# Side-chain changes in a nanobody against a DUF982 protein

The starting design is a 126-residue nanobody modelled against a DUF982 domain-containing protein from Mesorhizobium. All structures and effects on binding described here are computed predictions, not laboratory measurements.

Target sequence: MDAEEFGSPIFVKRAPYIVQEIASLADAIDFLSDWPEDQRDLIHQTALQACYDAEDGHKPLSAAHHAFIDFARQVAILEDPISAMQWIAACKKRRA

Starting design: QVQLVESGGGLVQAGGSLRLSCAASGRTSNIDITGWYRQAPGKQRELVAAINSRGYTYYGDFVKGRFTISRGNAKNTVYLQMNSLSVEDTAVYYCAALESYYEGGRRLYSPSSAYWGQGTQVTVSS

Computed backbone of the complex, before any changes:
């Protein structure tokens, strides 16, 4: 089963000024598999399982998309696409 | 090195339309998001619209369906069709391009690699 592209890419904050694009099942699985083991809770397990189920064809891609967004929101790394674009533009204006 | 050149600005009556163009040149292969920002006097620069390399589009809330961003056939040109313009749309419109980079197969964005055009004035008269 090949990785599928999300209809709407997800953006997550990687560091104070670095944003990562999660555009596919492969991206989502890679991100969740790299998450620190001591921080893997029920919402992490739910998201990873939804991604594997979508990869295997047992759930729709939208279920994995939704579950990953729920995970990213819960761990406070979800970036709204509009906010991410504004945040990048605002960084050109340095504060004293 | 990426250079962005805006065109299509000017004076237009309220209710009118304008089409802005942004032509990119130089090393454009890593440009994944191109967009339009605007700044009115005394206000902060704000996102108008953006488009990524796969055609997904983003719009600021104030757009409310009046503007459409699109990519030209050659993918080096991005357009902003602005309809139903009002005096509140008067601003300098800037094209911006956001370069991505890869780390361990992951696509990342940093503001240090953003490129900006010189801007084009849009003036909407009542």
């Amino acid at each position: 089963m090949d990785a599928e592209e999300f209809g709407s890419p997800i953006f997550v904050k990687r560091a104070p000024y670095i944003v990562q694009e999660i555009a596919s099942l492969a991206d989502a699985i890679d991100f969740l598999s790299d998450w620190p083991e001591d921080q893997r809770d029920l919402i992490h397990q739910t998201a990873l399982q939804a991604c594997y189920d979508a990869e295997d064809g047992h759930k729709p891609l939208s279920a994995a998309h939704h579950a990953f967004i729920d995970f990213a929101r819960q761990v406070a790394i979800l970036e709204d696409p509009i906010s991410a674009m504004q945040w990048i533009a605002a960084c050109k204006k340095r504060r004293a | 090195q990426v250079q962005l050149v805006e065109s299509g600005g000017g004076l237009v009556q309220a209710g009118g339309s304008l089409r802005l163009s942004c032509a990119a040149s130089g090393r454009t292969s890593n440009i994944d998001i191109t967009g339009w920002y605007r700044q009115a006097p005394g206000k902060q620069r704000e996102l108008v619209a953006a488009i990524n390399s796969r055609g997904y589009t983003y719009y600021g809330d104030f757009v409310k369906g009046r503007f459409t961003i699109s990519r030209g056939n050659a993918k080096n040109t991005v357009y902003l069709q602005m309809n139903s313009l009002s005096v509140e749309d008067t601003a300098v419109y800037y094209c911006a391009a956001l370069e991505s980079y890869y780390e361990g197969g992951r696509r990342l964005y940093s503001p240090s690699s953003a490129y900006w055009g010189q801007g084009t004035q849009v003036t909407v008269s009542s």

Numbering is sequential along each chain and follows no antibody scheme. The binder's third variable loop, CDR3, runs beside a target strand, with Arg107 and Tyr109 making backbone hydrogen bonds to target Glu21 and Val19. Binder Ile33, Tyr37, Leu47, Tyr58 and Leu98 cover the target helix bearing Ile82, Met85 and Ile88. Each mutant is compared with the parent sequence, meaning the best design so far.

## Ser110→Asn

Problem: Does Ser110→Asn make this nanobody a weaker predicted binder?

Solution: No, a stronger one, and the change is kept. Both residues only graze target Tyr17 from CDR3, and binder Asp32 now lies near the like-charged target Glu21, so the contacts do not explain the gain.

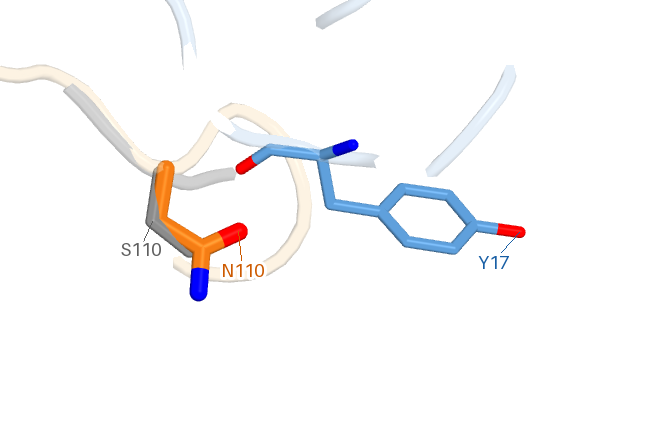
Ser110→Asn beside target Tyr17, with the old side chain gray, the new one orange and the target blue. These views use one predicted model apiece and draw its polar contacts as dashes; a bond that most other predictions lack is treated as absent in the text.

## Tyr58→Leu

Problem: Is Tyr58→Leu expected to enhance or reduce affinity?

Solution: It is expected to do neither, so tyrosine stays. In the parent sequence, this CDR2 ring rests against target Phe11 and Pro81, whereas leucine meets Pro81 and Ile82. One hydrophobic contact apparently substitutes for another.

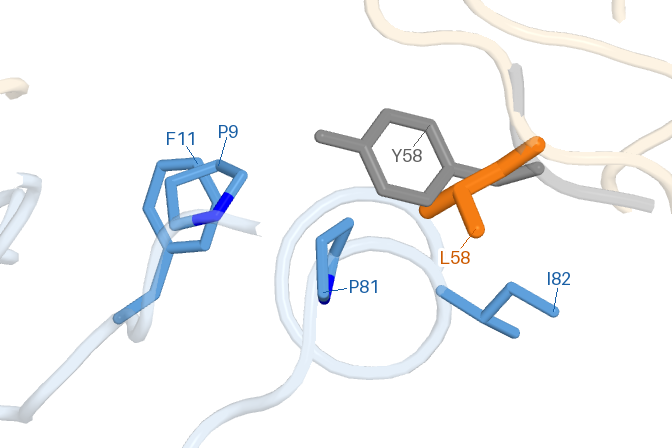
Tyr58→Leu with target Pro9, Phe11, Pro81 and Ile82.

## Ser29→Phe + Pro111→Phe

Problem: Does Ser29→Phe + Pro111→Phe compromise predicted binding relative to the parent sequence?

Solution: No, it is an improvement, and both changes carry forward. In CDR3, Pro111 touches target Tyr17, Trp87 and Ile88. Phenylalanine nestles among target Phe11, Val19, Ala84, Trp87 and Ile88 and forms a backbone hydrogen bond with Tyr17. It offers both a larger nonpolar surface and the backbone NH that proline lacks. Position 29 in CDR1 makes no lasting contact either way, so Phe111 is the likelier contributor, though neither change is tested alone.

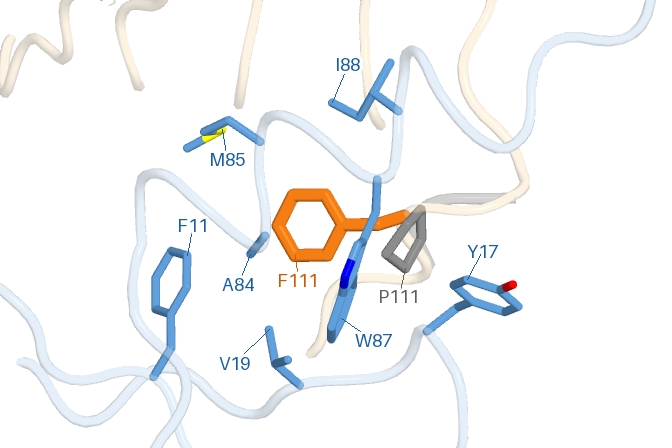
Pro111→Phe among target Phe11, Tyr17, Val19, Ala84, Trp87 and Ile88.

## Ala96→Trp

Problem: Is the Ala96→Trp mutant predicted to bind worse than the parent sequence?

Solution: No, it is equivalent, and alanine stays. At the base of CDR3, alanine hardly reaches target Ile88, while tryptophan lies against Met85 and Ile88. The contacts do not reveal why this extra packing brings no benefit.

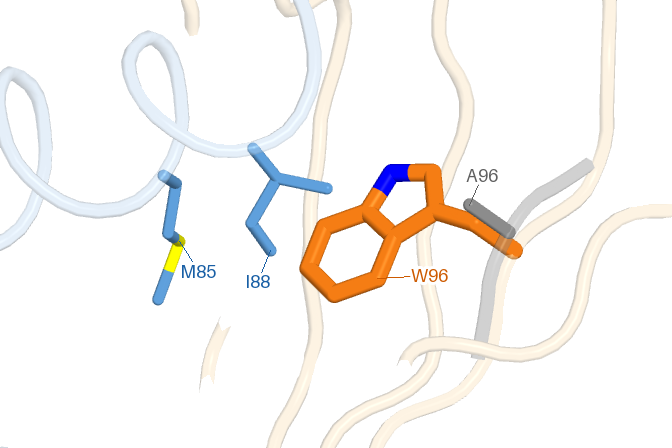
Ala96→Trp beside target Met85 and Ile88.

## Tyr101→Ser

Problem: Predicted gain, loss or no change from Tyr101→Ser?

Solution: No change, so tyrosine remains. This CDR3 ring only brushes target Ile18, and serine has no steady partner, so there is probably little to lose. Elsewhere, binder Glu99, Ser113 and Tyr115 engage target Arg94 without a net advantage.

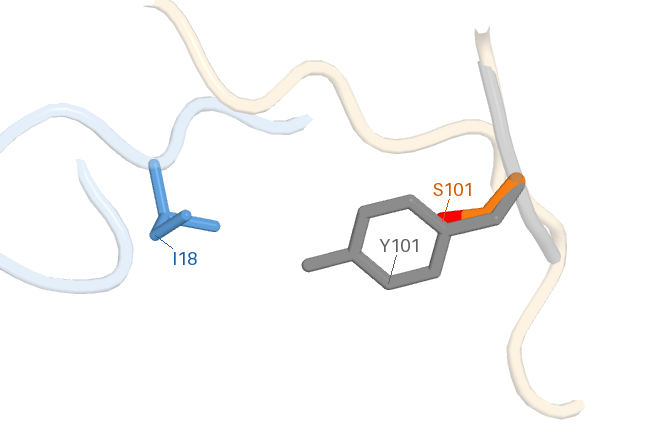
Tyr101→Ser near target Ile18.

## Phe111→Arg + Ser112→Met

Problem: How does modelled binding shift, if at all, with Phe111→Arg + Ser112→Met?

Solution: It shifts downward, and the pair is dropped. Arginine keeps the backbone bond to target Tyr17, adding a hydrogen bond to Pro16 and a salt bridge to Glu79, but loses packing against Phe11, Ala84 and Ile88. Methionine, like serine, touches target Tyr17 and Cys91. Placing a charge in a hydrophobic pocket is the likely cost, although methionine may contribute.

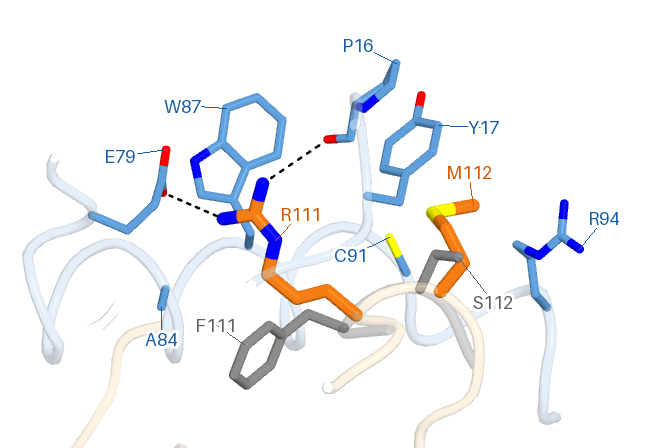
Phe111→Arg + Ser112→Met with target Pro16, Tyr17, Glu79, Trp87 and Cys91.

## Asn110→Phe

Problem: Does Asn110→Phe weaken predicted binding to the target?

Solution: Yes, it is weaker, and asparagine stays. Either side chain contacts target Ile18, but binder Tyr109 loses its packing against target Val19, as does binder Ser112 against target Cys91. The bulky ring may unsettle its neighbours in the loop.

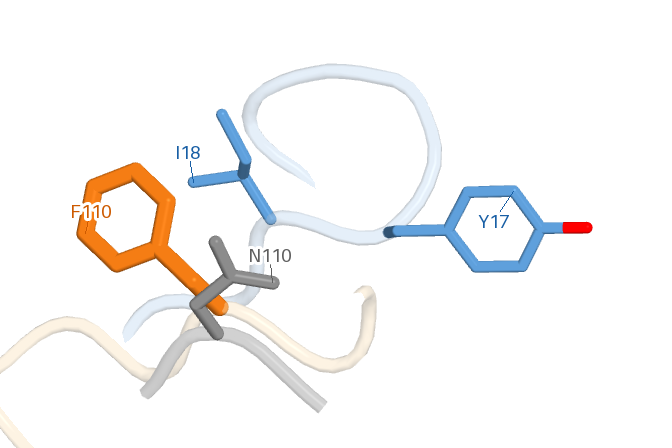
Asn110→Phe beside target Tyr17 and Ile18.

## Tyr56→Met + Tyr109→Gln

Problem: Is Tyr56→Met + Tyr109→Gln expected to be affinity-enhancing or affinity-reducing?

Solution: It is expected to be reducing, so neither is kept. Methionine preserves the CDR2 contacts with target Ser8 and Pro9. Glutamine retains the backbone bond to target Val19 but gives up tyrosine's packing against Phe11, Val19 and Glu21 and its hydrogen bond to Glu21. Losing the ring at 109 probably matters more, though the pairing leaves this unproven.

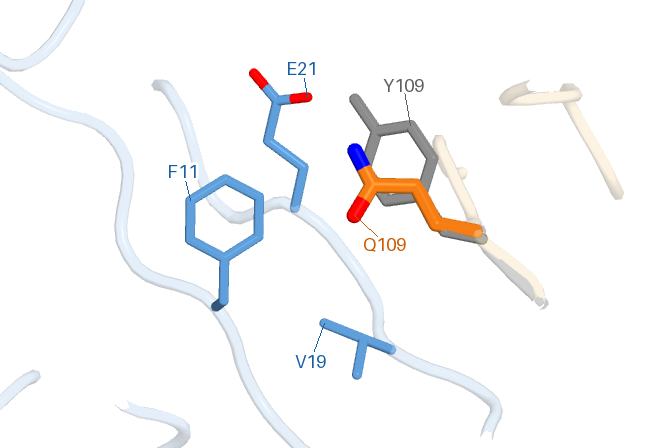
Tyr109→Gln with target Phe11, Val19 and Glu21.

## Tyr58→Ser

Problem: Does Tyr58→Ser compromise computed binding?

Solution: Yes, it does, and the parent sequence stands. Tyrosine here spans target Pro81, Ile82 and Met85, while serine reaches only Ile82. A small polar group seems unable to cover this nonpolar stretch of helix as tyrosine or leucine can.

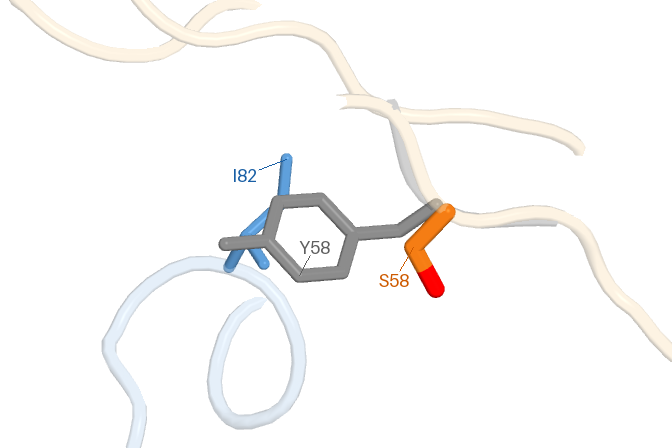
Tyr58→Ser near target Ile82, with the old binder laid onto the new pose.

## Asn52→Arg + Arg107→Ala

Problem: Is the Asn52→Arg + Arg107→Ala mutant a worse predicted binder than the parent sequence?

Solution: No, it is equivalent, and it is not adopted. Alanine loses Arg107's salt bridge and packing with target Glu21 but keeps the backbone bond. In CDR2, where asparagine scarcely meets that glutamate, Arg52 forms a salt bridge to it and touches target Phe11 and Met85. One arginine may be compensating for the other.

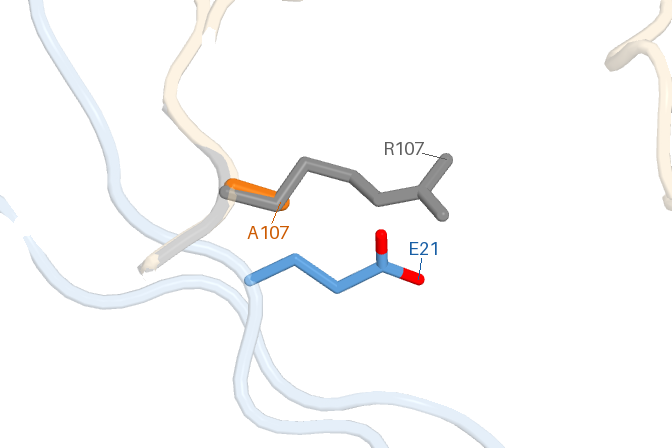
Arg107→Ala beside target Glu21.

## Asn110→Asp

Problem: Gain, loss or no change in predicted affinity from Asn110→Asp?

Solution: No change, so asparagine remains. The two residues are similar in shape, and both rest against target Ile18. This suggests that a compact polar side chain suits the position, with or without a negative charge.

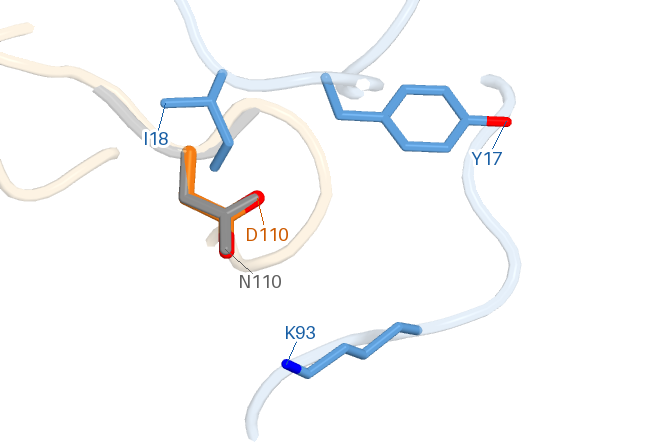
Asn110→Asp with target Tyr17, Ile18 and Lys93.

## Arg106→Trp + Arg107→Tyr

Problem: Which way, if any, does predicted binding move with Arg106→Trp + Arg107→Tyr?

Solution: It moves downward, and both arginines stay. Tryptophan lies against target Gln20, Asp30 and Phe31 but cannot reproduce Arg106's salt bridges to target Asp30 and Asp34. Tyrosine loses both the salt bridge and the backbone bond to target Glu21. Aromatic packing apparently fails to repay the lost charge and strand pairing, though the two changes' shares are unknown.

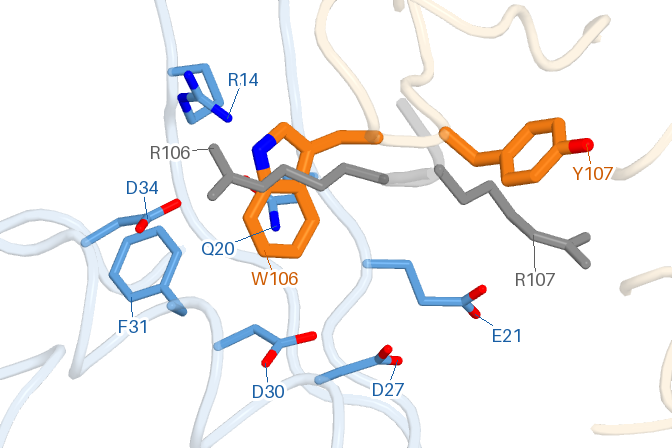
Arg106→Trp + Arg107→Tyr with target Gln20, Glu21, Asp30, Phe31 and Asp34.

## Leu108→Tyr

Problem: Does Leu108→Tyr make the nanobody a weaker binder in the model?

Solution: No, predicted binding is unchanged, and leucine stays. Both residues touch target Gln20 from CDR3, and tyrosine also reaches Arg14. The added contact seems to be worth little.

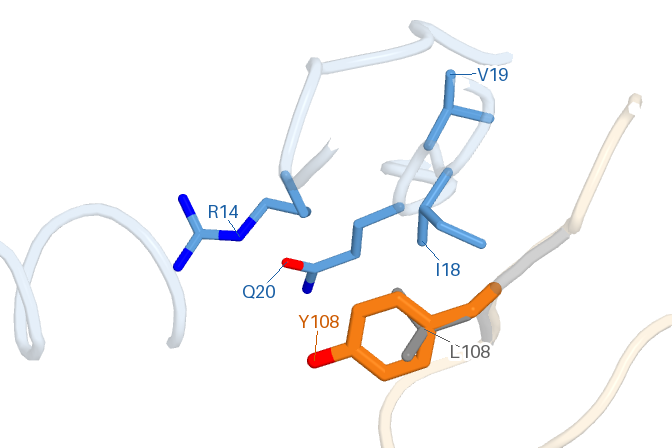
Leu108→Tyr with target Arg14, Ile18, Val19 and Gln20.

## Arg106→Asn

Problem: Is Arg106→Asn expected to raise or lower affinity?

Solution: It is expected to do neither, so arginine remains. Asparagine gives up the salt bridges to target Asp30 and Asp34, but hydrogen-bonds to Gln20 and removes a positive charge near Arg14. These effects may cancel. That the bridges are dispensable suggests the earlier double aromatic mutant suffers from its change at 107 or from tryptophan's bulk.

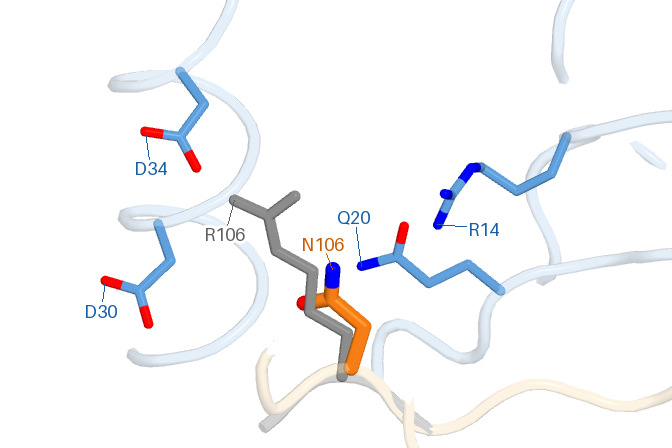
Arg106→Asn with target Arg14, Gln20, Asp30 and Asp34.

## Phe111→Tyr + Ser112→Thr

Problem: Does Phe111→Tyr + Ser112→Thr compromise modelled binding relative to the parent sequence?

Solution: Yes, it compromises it, and both are dropped. Tyrosine keeps the backbone bond to target Tyr17 and packing with Val19, Ala84 and Trp87, but loses Phe11 and Ile88. Threonine retains serine's partners, target Tyr17 and Cys91. The pocket may accommodate a hydroxyl poorly, although an effect of threonine's branching cannot be excluded.

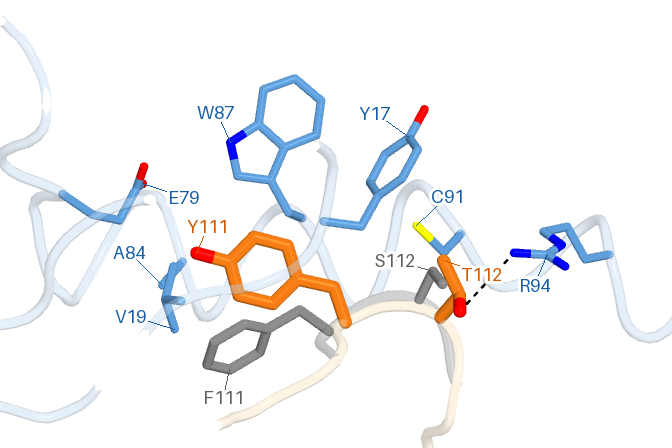
Phe111→Tyr + Ser112→Thr with target Tyr17, Val19, Ala84, Trp87 and Cys91.

## Leu108→Asp

Problem: Is the Leu108→Asp mutant predicted to be worse at binding the target?

Solution: No, it is equivalent, and leucine remains. Aspartate trades contact with target Gln20 for a salt bridge to Arg14 and packing against Ile18. The binder's pose also shifts, rearranging contacts along the target helix, so the salt bridge's own value is hard to judge.

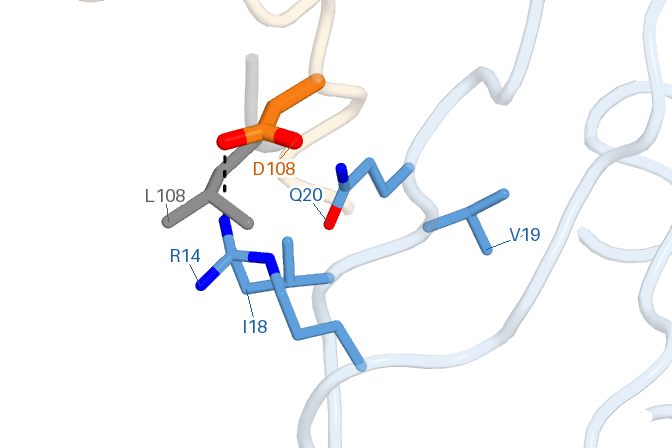
Leu108→Asp with target Arg14, Ile18, Val19 and Gln20.

## Arg54→Gly + Asn110→Ile

Problem: Computed gain, loss or no change from Arg54→Gly + Asn110→Ile?

Solution: Loss, so the parent sequence stands. Glycine removes CDR2's salt bridges to target Glu5 and Glu21. Isoleucine only skims target Tyr17 and Ile18, where asparagine packs against the latter. Binder Tyr109 also loses its hold on target Glu21. Either change could be responsible.

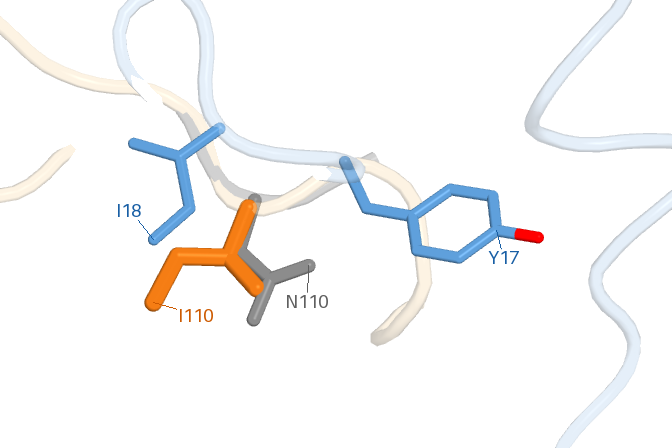
Asn110→Ile beside target Tyr17 and Ile18.

## Tyr58→Trp

Problem: How does predicted binding shift, if at all, with Tyr58→Trp?

Solution: It shifts upward, and the change is kept. Tryptophan retains tyrosine's contacts with target Pro81, Ile82 and Met85 and adds Pro9 and Phe11. Its larger ring system plausibly covers the whole hydrophobic patch, which fits the predicted order here: serine lowest, leucine and tyrosine level, tryptophan highest.

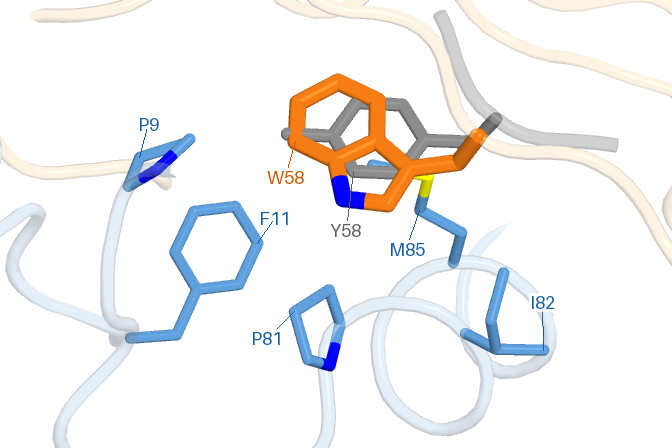
Tyr58→Trp with target Pro9, Phe11, Pro81, Ile82 and Met85.

## Arg54→Tyr

Problem: Does Arg54→Tyr make this nanobody a weaker predicted binder?

Solution: Yes, weaker, so arginine stays. Its salt bridge to target Glu21 gives way to a glancing contact from a neutral ring. Positive charge probably matters here, which would also fit the loss in the mutant carrying glycine at 54.

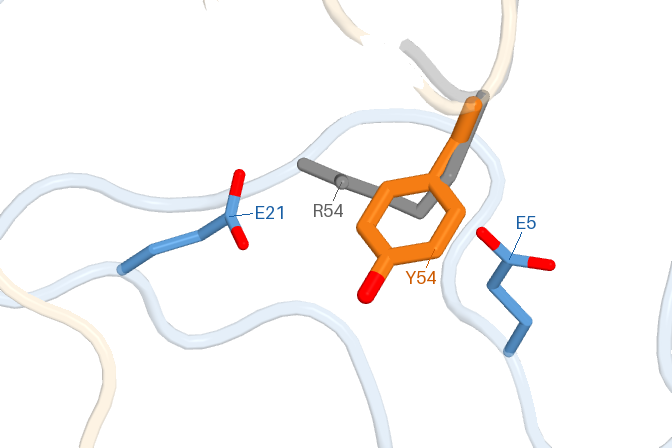
Arg54→Tyr near target Glu5 and Glu21.

## What this target wants from a binder

The best design carries Ser29→Phe + Tyr58→Trp + Ser110→Asn + Pro111→Phe. It is predicted to bind far better than the start, with a confidently modelled interface.

Final design: QVQLVESGGGLVQAGGSLRLSCAASGRTFNIDITGWYRQAPGKQRELVAAINSRGYTWYGDFVKGRFTISRGNAKNTVYLQMNSLSVEDTAVYYCAALESYYEGGRRLYNFSSAYWGQGTQVTVSS

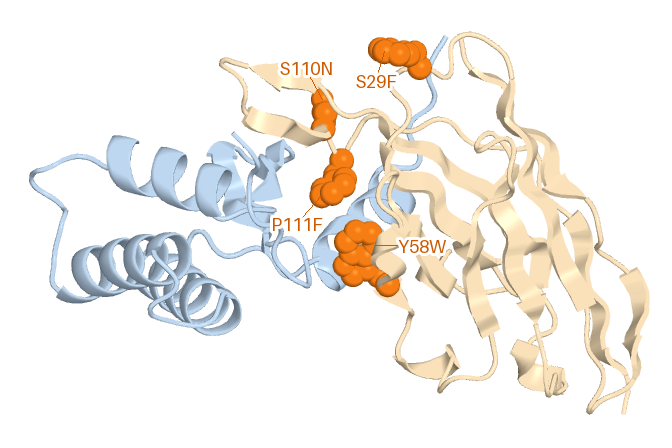
The final complex, with the target pale blue, the binder pale orange and side chains that differ from the start as orange spheres.

The predictions favor large hydrophobic side chains that touch the target's strands and helix together. Tryptophan at binder position 58 covers the patch around target Phe11 and Pro81. Phenylalanine at 111 fills the pocket between target Val19, Trp87 and Ile88, although its support comes entirely from paired changes.

Along the target strand, they favor backbone pairing through binder positions 107, 109 and 111, probably tyrosine at 109, and asparagine or aspartate at 110. Arginine at 54 supplies a counter-charge for target Glu21. Binder positions 96, 101 and 108 tolerate the replacements tried, and 106 accepts asparagine, so extra contacts alone promise no gain.

The predictions disfavor serine at 58, phenylalanine at 110 and tyrosine at 54. With less certainty, they also argue against a charge or hydroxyl at 111, glutamine at 109, and aromatic residues at 106 and 107 together.